Client: This site on the HRDC domain-containing protein from the Chryseobacterium group mixes exposed backbone with nonpolar and charged side chains. How can an antibody Fv satisfy both the polar and the greasy parts?

Target: MKVKVFQIRISEEFLTADQNAINDFLEENDVMNTNSKLIEDEMNYWSVLISYQEKKSKPVSSKAVPISEEELSEEEMIIYNKLKDWRSEKAKESQLPAYIIFHNAHLLSIAKQKPSNLEDLEQINGLGKSKTEKYGTEIIEVLENA

Starting Fv: VH: EVQLVESGGGLIQPGGSLRLSCVVSGFTISEEDISWIRQAPGKGLEWVSVIDPDGRTWYADSVKGRFTISRDSSQNTLYLQMNSLRAEDTAVYYCARQDLGLNAWGQGTLVTVSS VL: DIQMTQSPSPLSASVGDRVTITCQASQDIDDYLNWYQQKPGKAPKLLIHDADILQAGVPSRFSGSGSGTDFTFTISSLQPEDIATYYCQQEDTLPLTFGGGTKVEIK

Backbone model:
């Protein structure tokens, strides 16, 4: 659970923008509780405290059809092959089958989406926290060095 | 279209040997993790063995030392060599592809080990 | 080895009922749990992977939830064609292990 504070300034100049900011936040997150108080100052505003949790799934365009190698561009294929090489070395070091490290479908999605941080990586095909914590930094490094 | 077809099952006496085959189409066998799974009659599912893209292999303890998984990439075929067979090895044997779960299965081949 | 305990087994329900099957792992497996359907004389079919992700082509009345050690599989409105045995399976560590299965029958 996280908290965030918004100010909604009561003026012709700022009200719409401040309302849009909080409304966008409300759409992007699962809100648990809100508390508000009118603050009387030189410019009156609502101070709004929101208790929330980030939505587990962001809006996605596709979720049912696996990505195949044939859908990859030349650049994406280069990344995918580097990820497979990394997985092979990791699997060898760990004495585990390749799919225990990552499934092919995971690596295809990583090559296509090129996540820039661990949070984005975690959302790929239910990759989850455990694999992201274990391998995520190395995956981001592979993507940065590709 | 992804297809896996097992063969080579039959009736064998304890201590005998059989080799199962799984012919694959619709994907390249050497690019996937592929498992053998078995199911004794009226019983549940038991994982037997897996081979990964690098050709490394793993086995359930119940078959280790007796069974050998292998593949022939030129024929897109997976094998399970079963030696020193026991009555408890009696089962339907499936080959299955490991990619976000066991997402493609053959129809199975029955192995019966009986005196 | 990770033991997977399914309940109930067996399960009888009427067409249209909400059916719930639970699966408990002997240790934390995150969300690395799959659900399979097996009809008599047929190979198993993957329905759900990673606890709650539905395979393409699987009807939306099927769903899954859970993480850690406790997992739930739900059929929101049982249909006659859903008569089958359902298995959970962990994919966190070797050896891969399956639950004992839950045979779903019509009353």
């Amino acid at each position: 659970m996280k908290v965030k504070v918004f100010q909604i300034r009561i003026s012709e100049e700022f009200l719409t923008a401040d309302q849009n900011a909080i409304n966008d936040f409300l759409e992007e997150n699962d809100v648990m509780n809100t508390n508000s108080k009118l603050i009387e100052d030189e410019m009156n505003y609502w101070s709004v405290l929101i208790s929330y949790q980030e939505k587990k799934s962001k809006p996605v365009s596709s979720k049912a059809v696996p990505i195949s190698e044939e859908e990859l561009s030349e650049e994406e294929m280069i990344i995918y092959n580097k990820l497979k090489d990394w997985r092979s070395e990791k699997a060898k070091e760990s004495q585990l089958p390749a799919y225990i490290i990552f499934h092919n479908a995971h690596l295809l999605s990583i090559a296509k989406q090129k996540p820039s941080n661990l949070e984005d990586l975690e959302q790929i095909n239910g990759l989850g926290k455990s694999k992201t914590e274990k391998y995520g930094t190395e995956i981001i490094e592979v993507l940065e060095n590709a | 279209e992804v297809q896996l077809v097992e063969s080579g099952g039959g009736l064998i006496q304890p201590g005998g040997s059989l080799r199962l085959s799984c012919v694959v189409s619709g994907f390249t066998i050497s690019e996937e993790d592929i498992s053998w799974i078995r199911q004794a009659p009226g019983k549940g599912l038991e994982w037997v063995s897996v081979i990964d893209p690098d050709g490394r292999t793993w086995y359930a303890d119940s078959v280790k030392g007796r069974f050998t998984i292998s593949r022939d990439s030129s024929q897109n075929t997976l094998y399970l060599q079963m030696n020193s067979l026991r009555a408890e090895d009696t089962a339907v044997y499936y080959c299955a592809r490991q990619d976000l779960g066991l997402n493609a299965w053959g129809q199975g081949t029955l192995v019966t080990v009986s005196s | 080895d990770i033991q997977m305990t399914q309940s109930p087994s067996p399960l009888s329900a009427s067409v249209g009922d909400r059916v719930t099957i639970t699966c408990q792992a002997s240790q934390d497996i995150d969300d690395y749990l799959n659900w399979y359907q097996q009809k008599p004389g047929k190979a198993p079919k993957l329905l759900i992977h990673d606890a709650d992700i539905l395979q393409a082509g699987v009807p939306s009345r099927f769903s899954g939830s859970g993480s850690g050690t406790d997992f739930t599989f739900t059929i929101s409105s049982l249909q006659p064609e859903d008569i089958a045995t359902y298995y959970c399976q962990q994919e966190d560590t070797l050896p891969l292990t399956f639950g004992g299965g839950t045979k779903v029958e019509i009353k």

Consultant: The structures here are predictions, and every binding outcome is inferred from them, not measured. Numbering is sequential along each chain. Each mutant is built on, and compared with, the best design so far, called the template.

Client: What does light-chain Leu96Lys do?

Consultant: It is predicted to strengthen binding and becomes the template. Leucine rests against target Tyr99, whereas lysine hydrogen-bonds to it. A polar partner may suit that tyrosine better, even though light-chain Glu91 loses its contacts with target Tyr99 and His103.

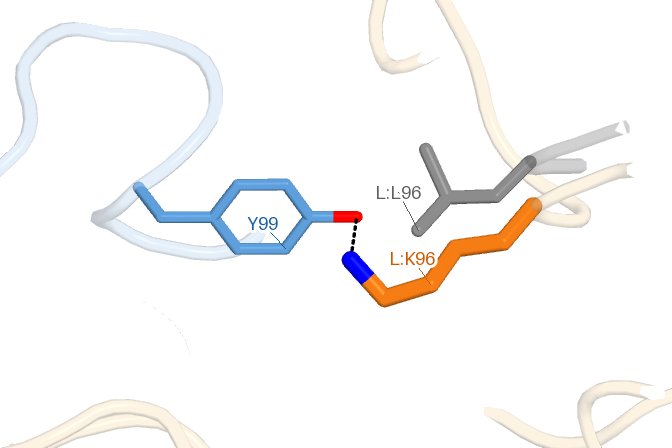
Light-chain Leu96Lys beside target Tyr99, with the old side chain gray, the new one orange and the target blue. Throughout, dashed lines are the polar contacts of just the one model drawn; the text follows the consensus of the predictions, so the two can differ.

Client: And heavy-chain Asp33Glu?

Consultant: This is predicted to destabilize the complex greatly. Aspartate hydrogen-bonds to the backbone of target Ala98 and Tyr99, while glutamate merely lies against Tyr99. The pose shifts, and heavy-chain Asp52 and Pro53 lose contacts. The charge is unchanged, so the extra length is the likely problem.

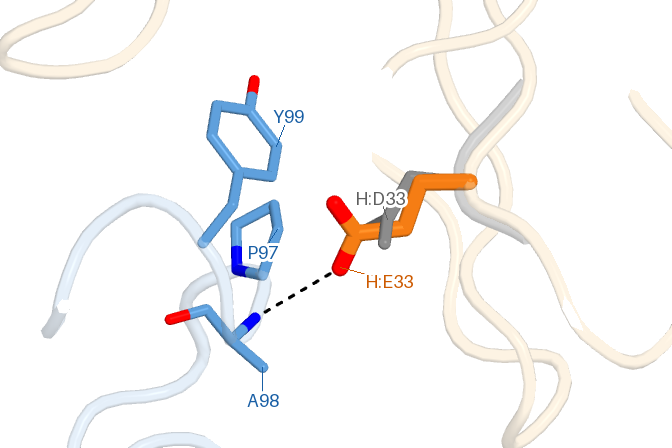
Heavy-chain Asp33Glu with target Pro97, Ala98 and Tyr99.

Client: What about heavy-chain Leu100Arg with light-chain Tyr32Glu, Asp50Val and Ile53Ala?

Consultant: Together they are predicted to weaken binding. Arginine keeps leucine's contacts, glutamate pairs with target Lys131 and valine meets target Gly126. However, alanine loses target Asn125, and in the shifted pose heavy-chain Asp99 loses its bond to the target Asn104 backbone, which may outweigh the gains.

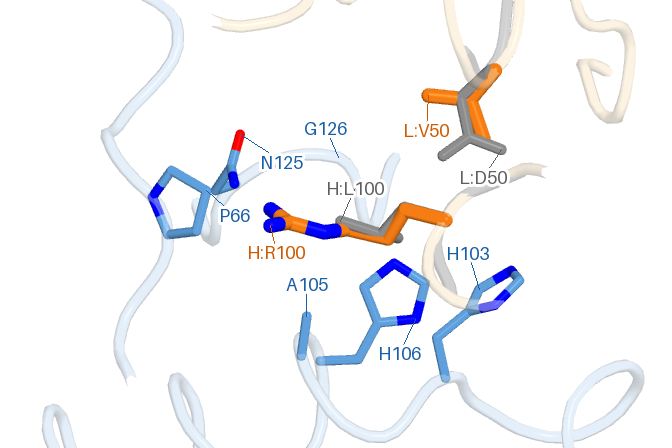
Heavy-chain Leu100Arg and light-chain Asp50Val near target His103, His106 and Gly126.

Client: Heavy-chain Asp33Gln and Arg56Gln, with light-chain Ala56Glu and Thr93Ile?

Consultant: That set is predicted to be very harmful, and no reliable pose emerges. Both original heavy-chain residues bond to target backbone, while the light-chain pair only graze the target. That casts suspicion on the heavy-chain substitutions without isolating either.

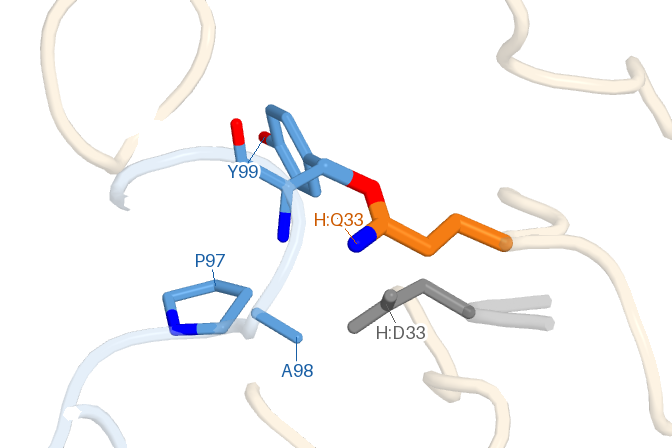
Heavy-chain Asp33Gln with target Pro97, Ala98 and Tyr99.

Client: How do heavy-chain Pro53Trp, Arg56Ile, Gln98Trp and Leu100Phe fare?

Consultant: They are predicted to diminish binding sharply. The original residues contact target Leu96, Ala98, Tyr99 and His103, among others. Three larger aromatic side chains may crowd that surface, but the mutant's placement is too uncertain to tell.

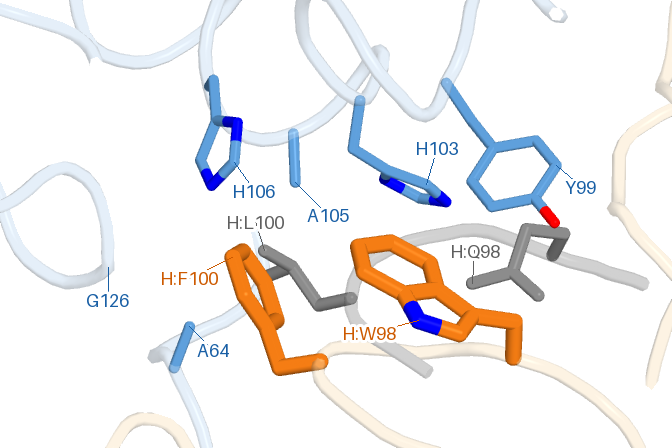
Heavy-chain Leu100Phe and Gln98Trp near target Tyr99, His103 and His106.

Client: What happens with heavy-chain Glu31Lys?

Consultant: It is predicted to be harmless but no real help, so the template stays. A close approach of like charges at target Glu69 becomes a salt bridge, and the residue's backbone still bonds to target Asn104. Competition from water may limit the ion pair's value.

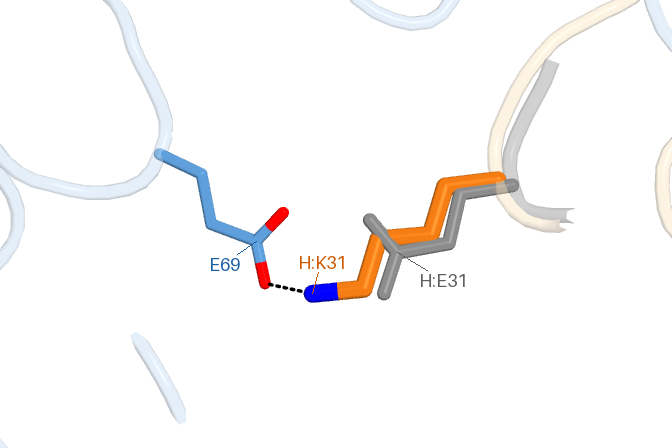
Heavy-chain Glu31Lys with target Glu69.

Client: And light-chain Asp92Pro?

Consultant: It is predicted to stabilize the complex and is carried forward. Either residue only brushes target Ile100, so direct contact doesn't explain it. Proline may reshape or stiffen the loop: light-chain Glu91 now nestles against target Tyr99 and His103, and light-chain Tyr32 bonds to the target Leu127 backbone.

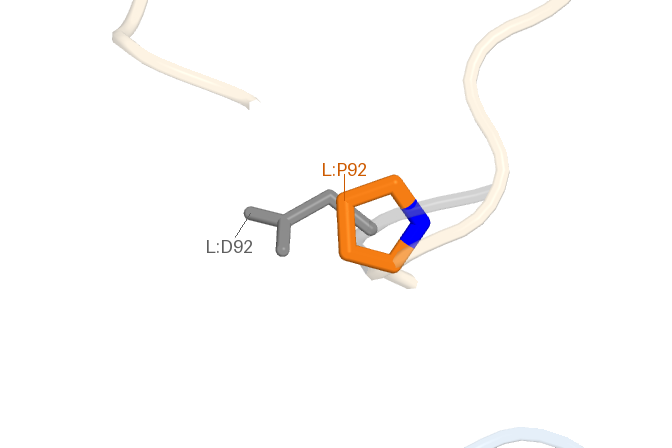
Light-chain Asp92Pro, with no target residue near enough to draw.

Client: Heavy-chain Asp52Arg, Asp54Tyr and Arg56Asn, plus light-chain Asp30Asn?

Consultant: These are predicted to weaken binding severely, leaving no dependable pose. In the template they hydrogen-bond to target Ala98, Ser88, Leu96 and Ser130, respectively. Disturbing them all while adding bulk is probably too much.

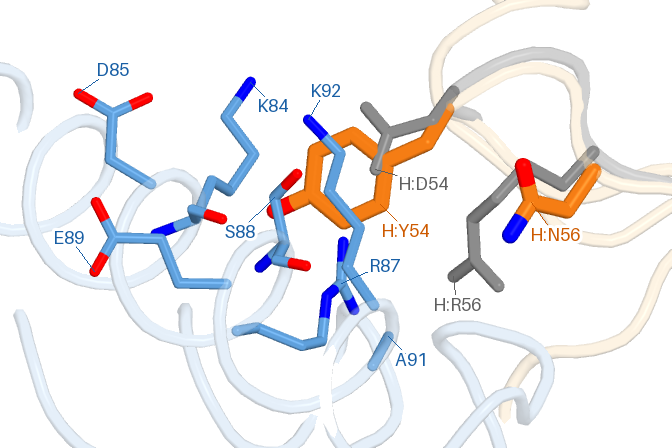
Heavy-chain Arg56Asn and Asp54Tyr, overlaid on the template's pose near target Ser88, Ala91 and Lys92.

Client: What of heavy-chain Asp54Ile and Gly101Asp with light-chain Asp31Phe and Asp52Ser?

Consultant: A large destabilization of the complex is predicted. Isoleucine trades a hydrogen bond to target Ser88 for packing, the new aspartate meets target Pro66, and phenylalanine covers target Gly126 and Gly128. Yet the pose moves, heavy-chain Gln98 stops packing against target Tyr99 and His103, and heavy-chain Leu100 loses its bond to that histidine. The added contacts apparently cannot compensate.

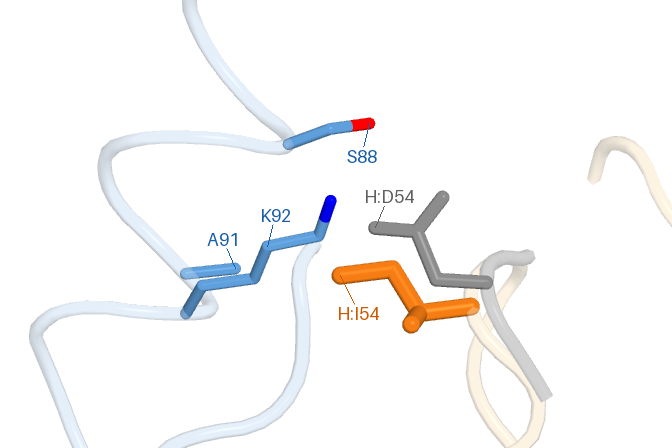
Heavy-chain Asp54Ile with target Ser88, Ala91 and Lys92.

Client: Heavy-chain Glu31Lys and Glu32Asn, with light-chain Asp31Ser and Pro95Glu?

Consultant: This combination is predicted to boost binding and becomes the template. Lysine pairs with target Glu69, asparagine preserves the bond to target Asn104, and the light-chain pair make little or no contact. Elsewhere, heavy-chain Val50, Asp52 and Gln98 gain contacts with target Pro97, Ala98 and Tyr99, although light-chain Glu91 loses its packing. Since the lysine alone is neutral, the others probably contribute, perhaps jointly with it.

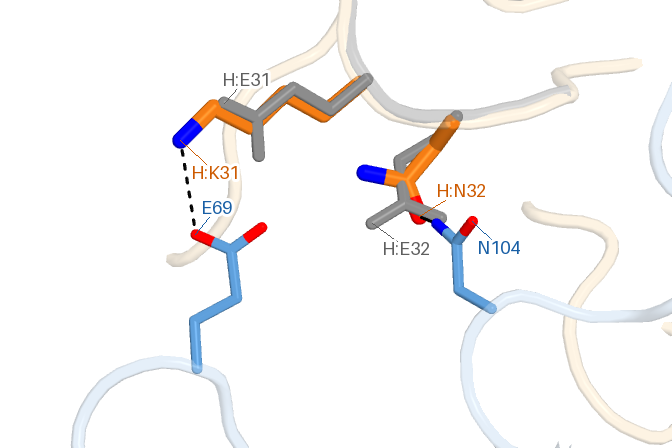
Heavy-chain Glu31Lys and Glu32Asn with target Glu69 and Asn104.

Client: What does heavy-chain Asp99Ile do?

Consultant: It is predicted to be very harmful. Aspartate hydrogen-bonds to the backbone of target Asn104 and Ala105, plausibly capping the free amide groups where a helix begins. Isoleucine's side chain cannot accept hydrogen bonds and only skims the surface.

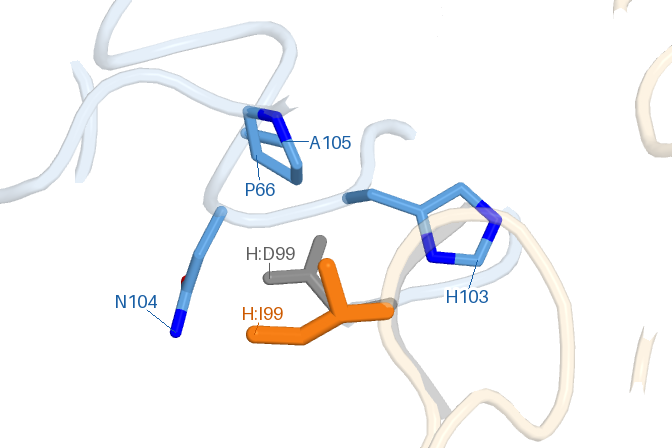
Heavy-chain Asp99Ile with target His103, Asn104 and Ala105.

Client: And heavy-chain Leu100Asp and Gly101Arg with light-chain Asp50Glu and Ile53Val?

Consultant: They are predicted to diminish binding greatly. Aspartate gives up leucine's hold on target His103, Ala105 and His106. Arginine and glutamate reach those histidines, but the pose shifts and heavy-chain Lys31 and Asn32 lose their bonds. Lost nonpolar packing is one plausible cause.

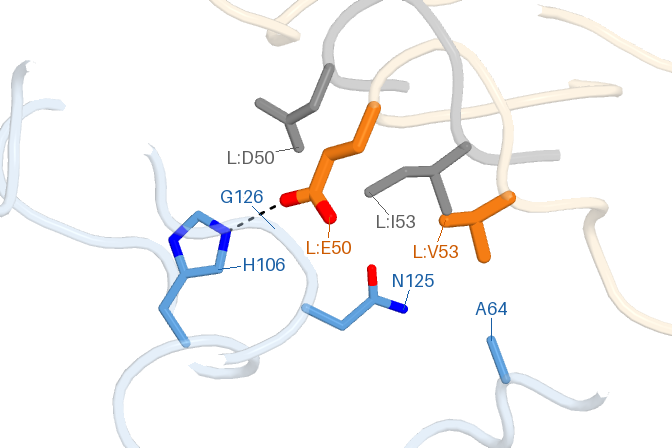
Light-chain Asp50Glu and Ile53Val near target His106, Asn125 and Gly126.

Client: How about heavy-chain Asp52Ser?

Consultant: Predicted binding is about the same, and the template stands. Serine loses the packing against target Pro97 and Ala98 but keeps the bond to the Ala98 backbone, which may be what matters. The bond from heavy-chain Asp54 to target Ser88 also goes, at no evident cost.

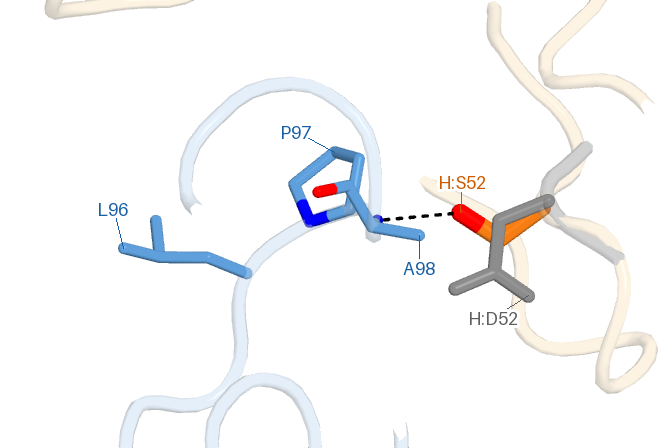
Heavy-chain Asp52Ser with target Leu96, Pro97 and Ala98.

Client: Heavy-chain Asp54Gly, Asp99Lys and Leu100Phe, plus light-chain Tyr32Pro?

Consultant: This mutant is predicted to destabilize the complex badly and has no trustworthy pose. All four original residues contact the target. Losing the backbone bonds of heavy-chain Asp99 is a likely contributor, given the isoleucine result there.

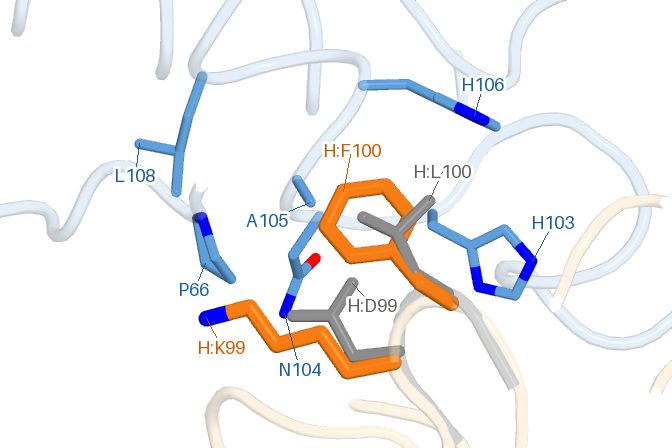
Heavy-chain Leu100Phe and Asp99Lys, overlaid on the template's pose near target His103, Asn104 and Ala105.

Client: And light-chain Tyr32Thr?

Consultant: It is predicted to be harmless, without displacing the template. Tyrosine bonds to the backbone of target Leu127 and Lys131 and leans on target Ser130, while threonine makes no lasting contact. Those interactions seem dispensable, though the contacts don't show why.

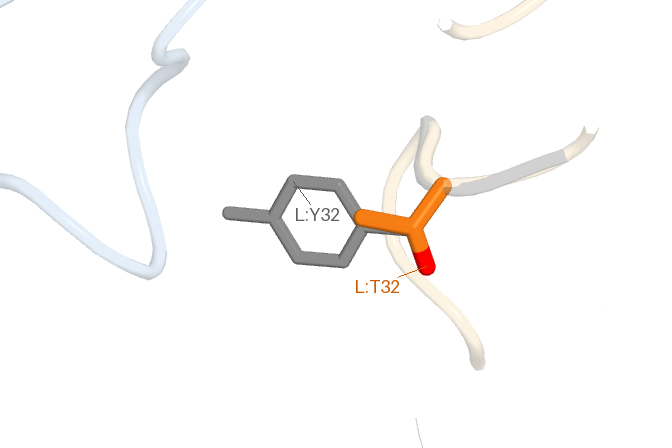
Light-chain Tyr32Thr, with no target residue near enough to draw.

Client: What about heavy-chain Asn32Phe, Arg56Lys and Asp99Glu with light-chain Asp30Leu?

Consultant: They are predicted to weaken binding drastically. All four positions lose their hydrogen bonds to the target, and heavy-chain Asp52 loses its bond to target Ala98. Preserving charge with lysine and glutamate seems insufficient, though no single substitution can be blamed.

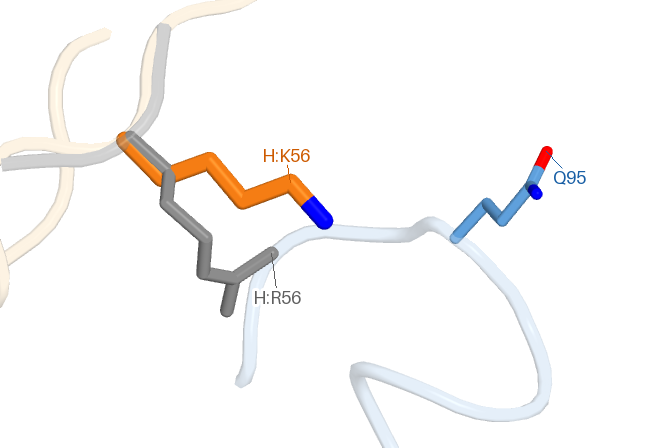
Heavy-chain Arg56Lys near target Gln95.

Client: Which design comes out best?

Consultant: The one carrying heavy-chain Glu31Lys and Glu32Asn with light-chain Asp31Ser, Asp92Pro, Pro95Glu and Leu96Lys. It is predicted to bind far better than the start, with a confidently modelled interface.

Its sequence: VH: EVQLVESGGGLIQPGGSLRLSCVVSGFTISKNDISWIRQAPGKGLEWVSVIDPDGRTWYADSVKGRFTISRDSSQNTLYLQMNSLRAEDTAVYYCARQDLGLNAWGQGTLVTVSS VL: DIQMTQSPSPLSASVGDRVTITCQASQDIDSYLNWYQQKPGKAPKLLIHDADILQAGVPSRFSGSGSGTDFTFTISSLQPEDIATYYCQQEPTLEKTFGGGTKVEIK

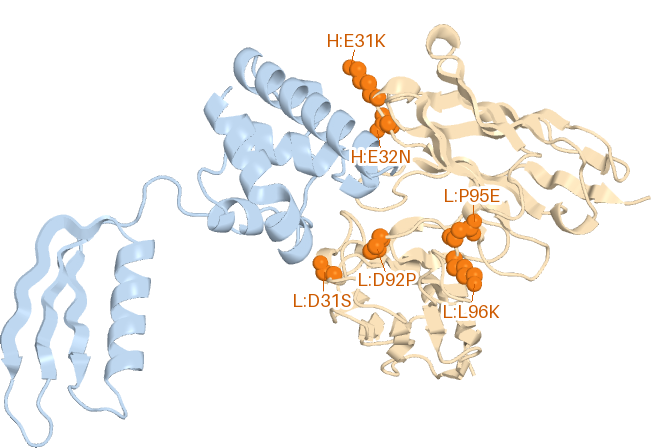
The final complex, with the target pale blue, the binder pale orange and the changed side chains as orange spheres.

Client: So what does this target want from a binder?

Consultant: Above all, the predictions favor short hydrogen-bond acceptors against its backbone: heavy-chain Asp33 at target Ala98 and Tyr99, and heavy-chain Asp99 at target Asn104 and Ala105. They also favor light-chain Lys96 as a polar partner for target Tyr99, and proline at light-chain position 92. Heavy-chain Arg56 and the nonpolar heavy-chain Leu100 look worth keeping, though that evidence comes only from combined substitutions. Heavy-chain position 52 and light-chain position 32 tolerate smaller polar residues. The predictions argue against lengthening heavy-chain Asp33, making heavy-chain Asp99 nonpolar, or adding several bulky side chains at once.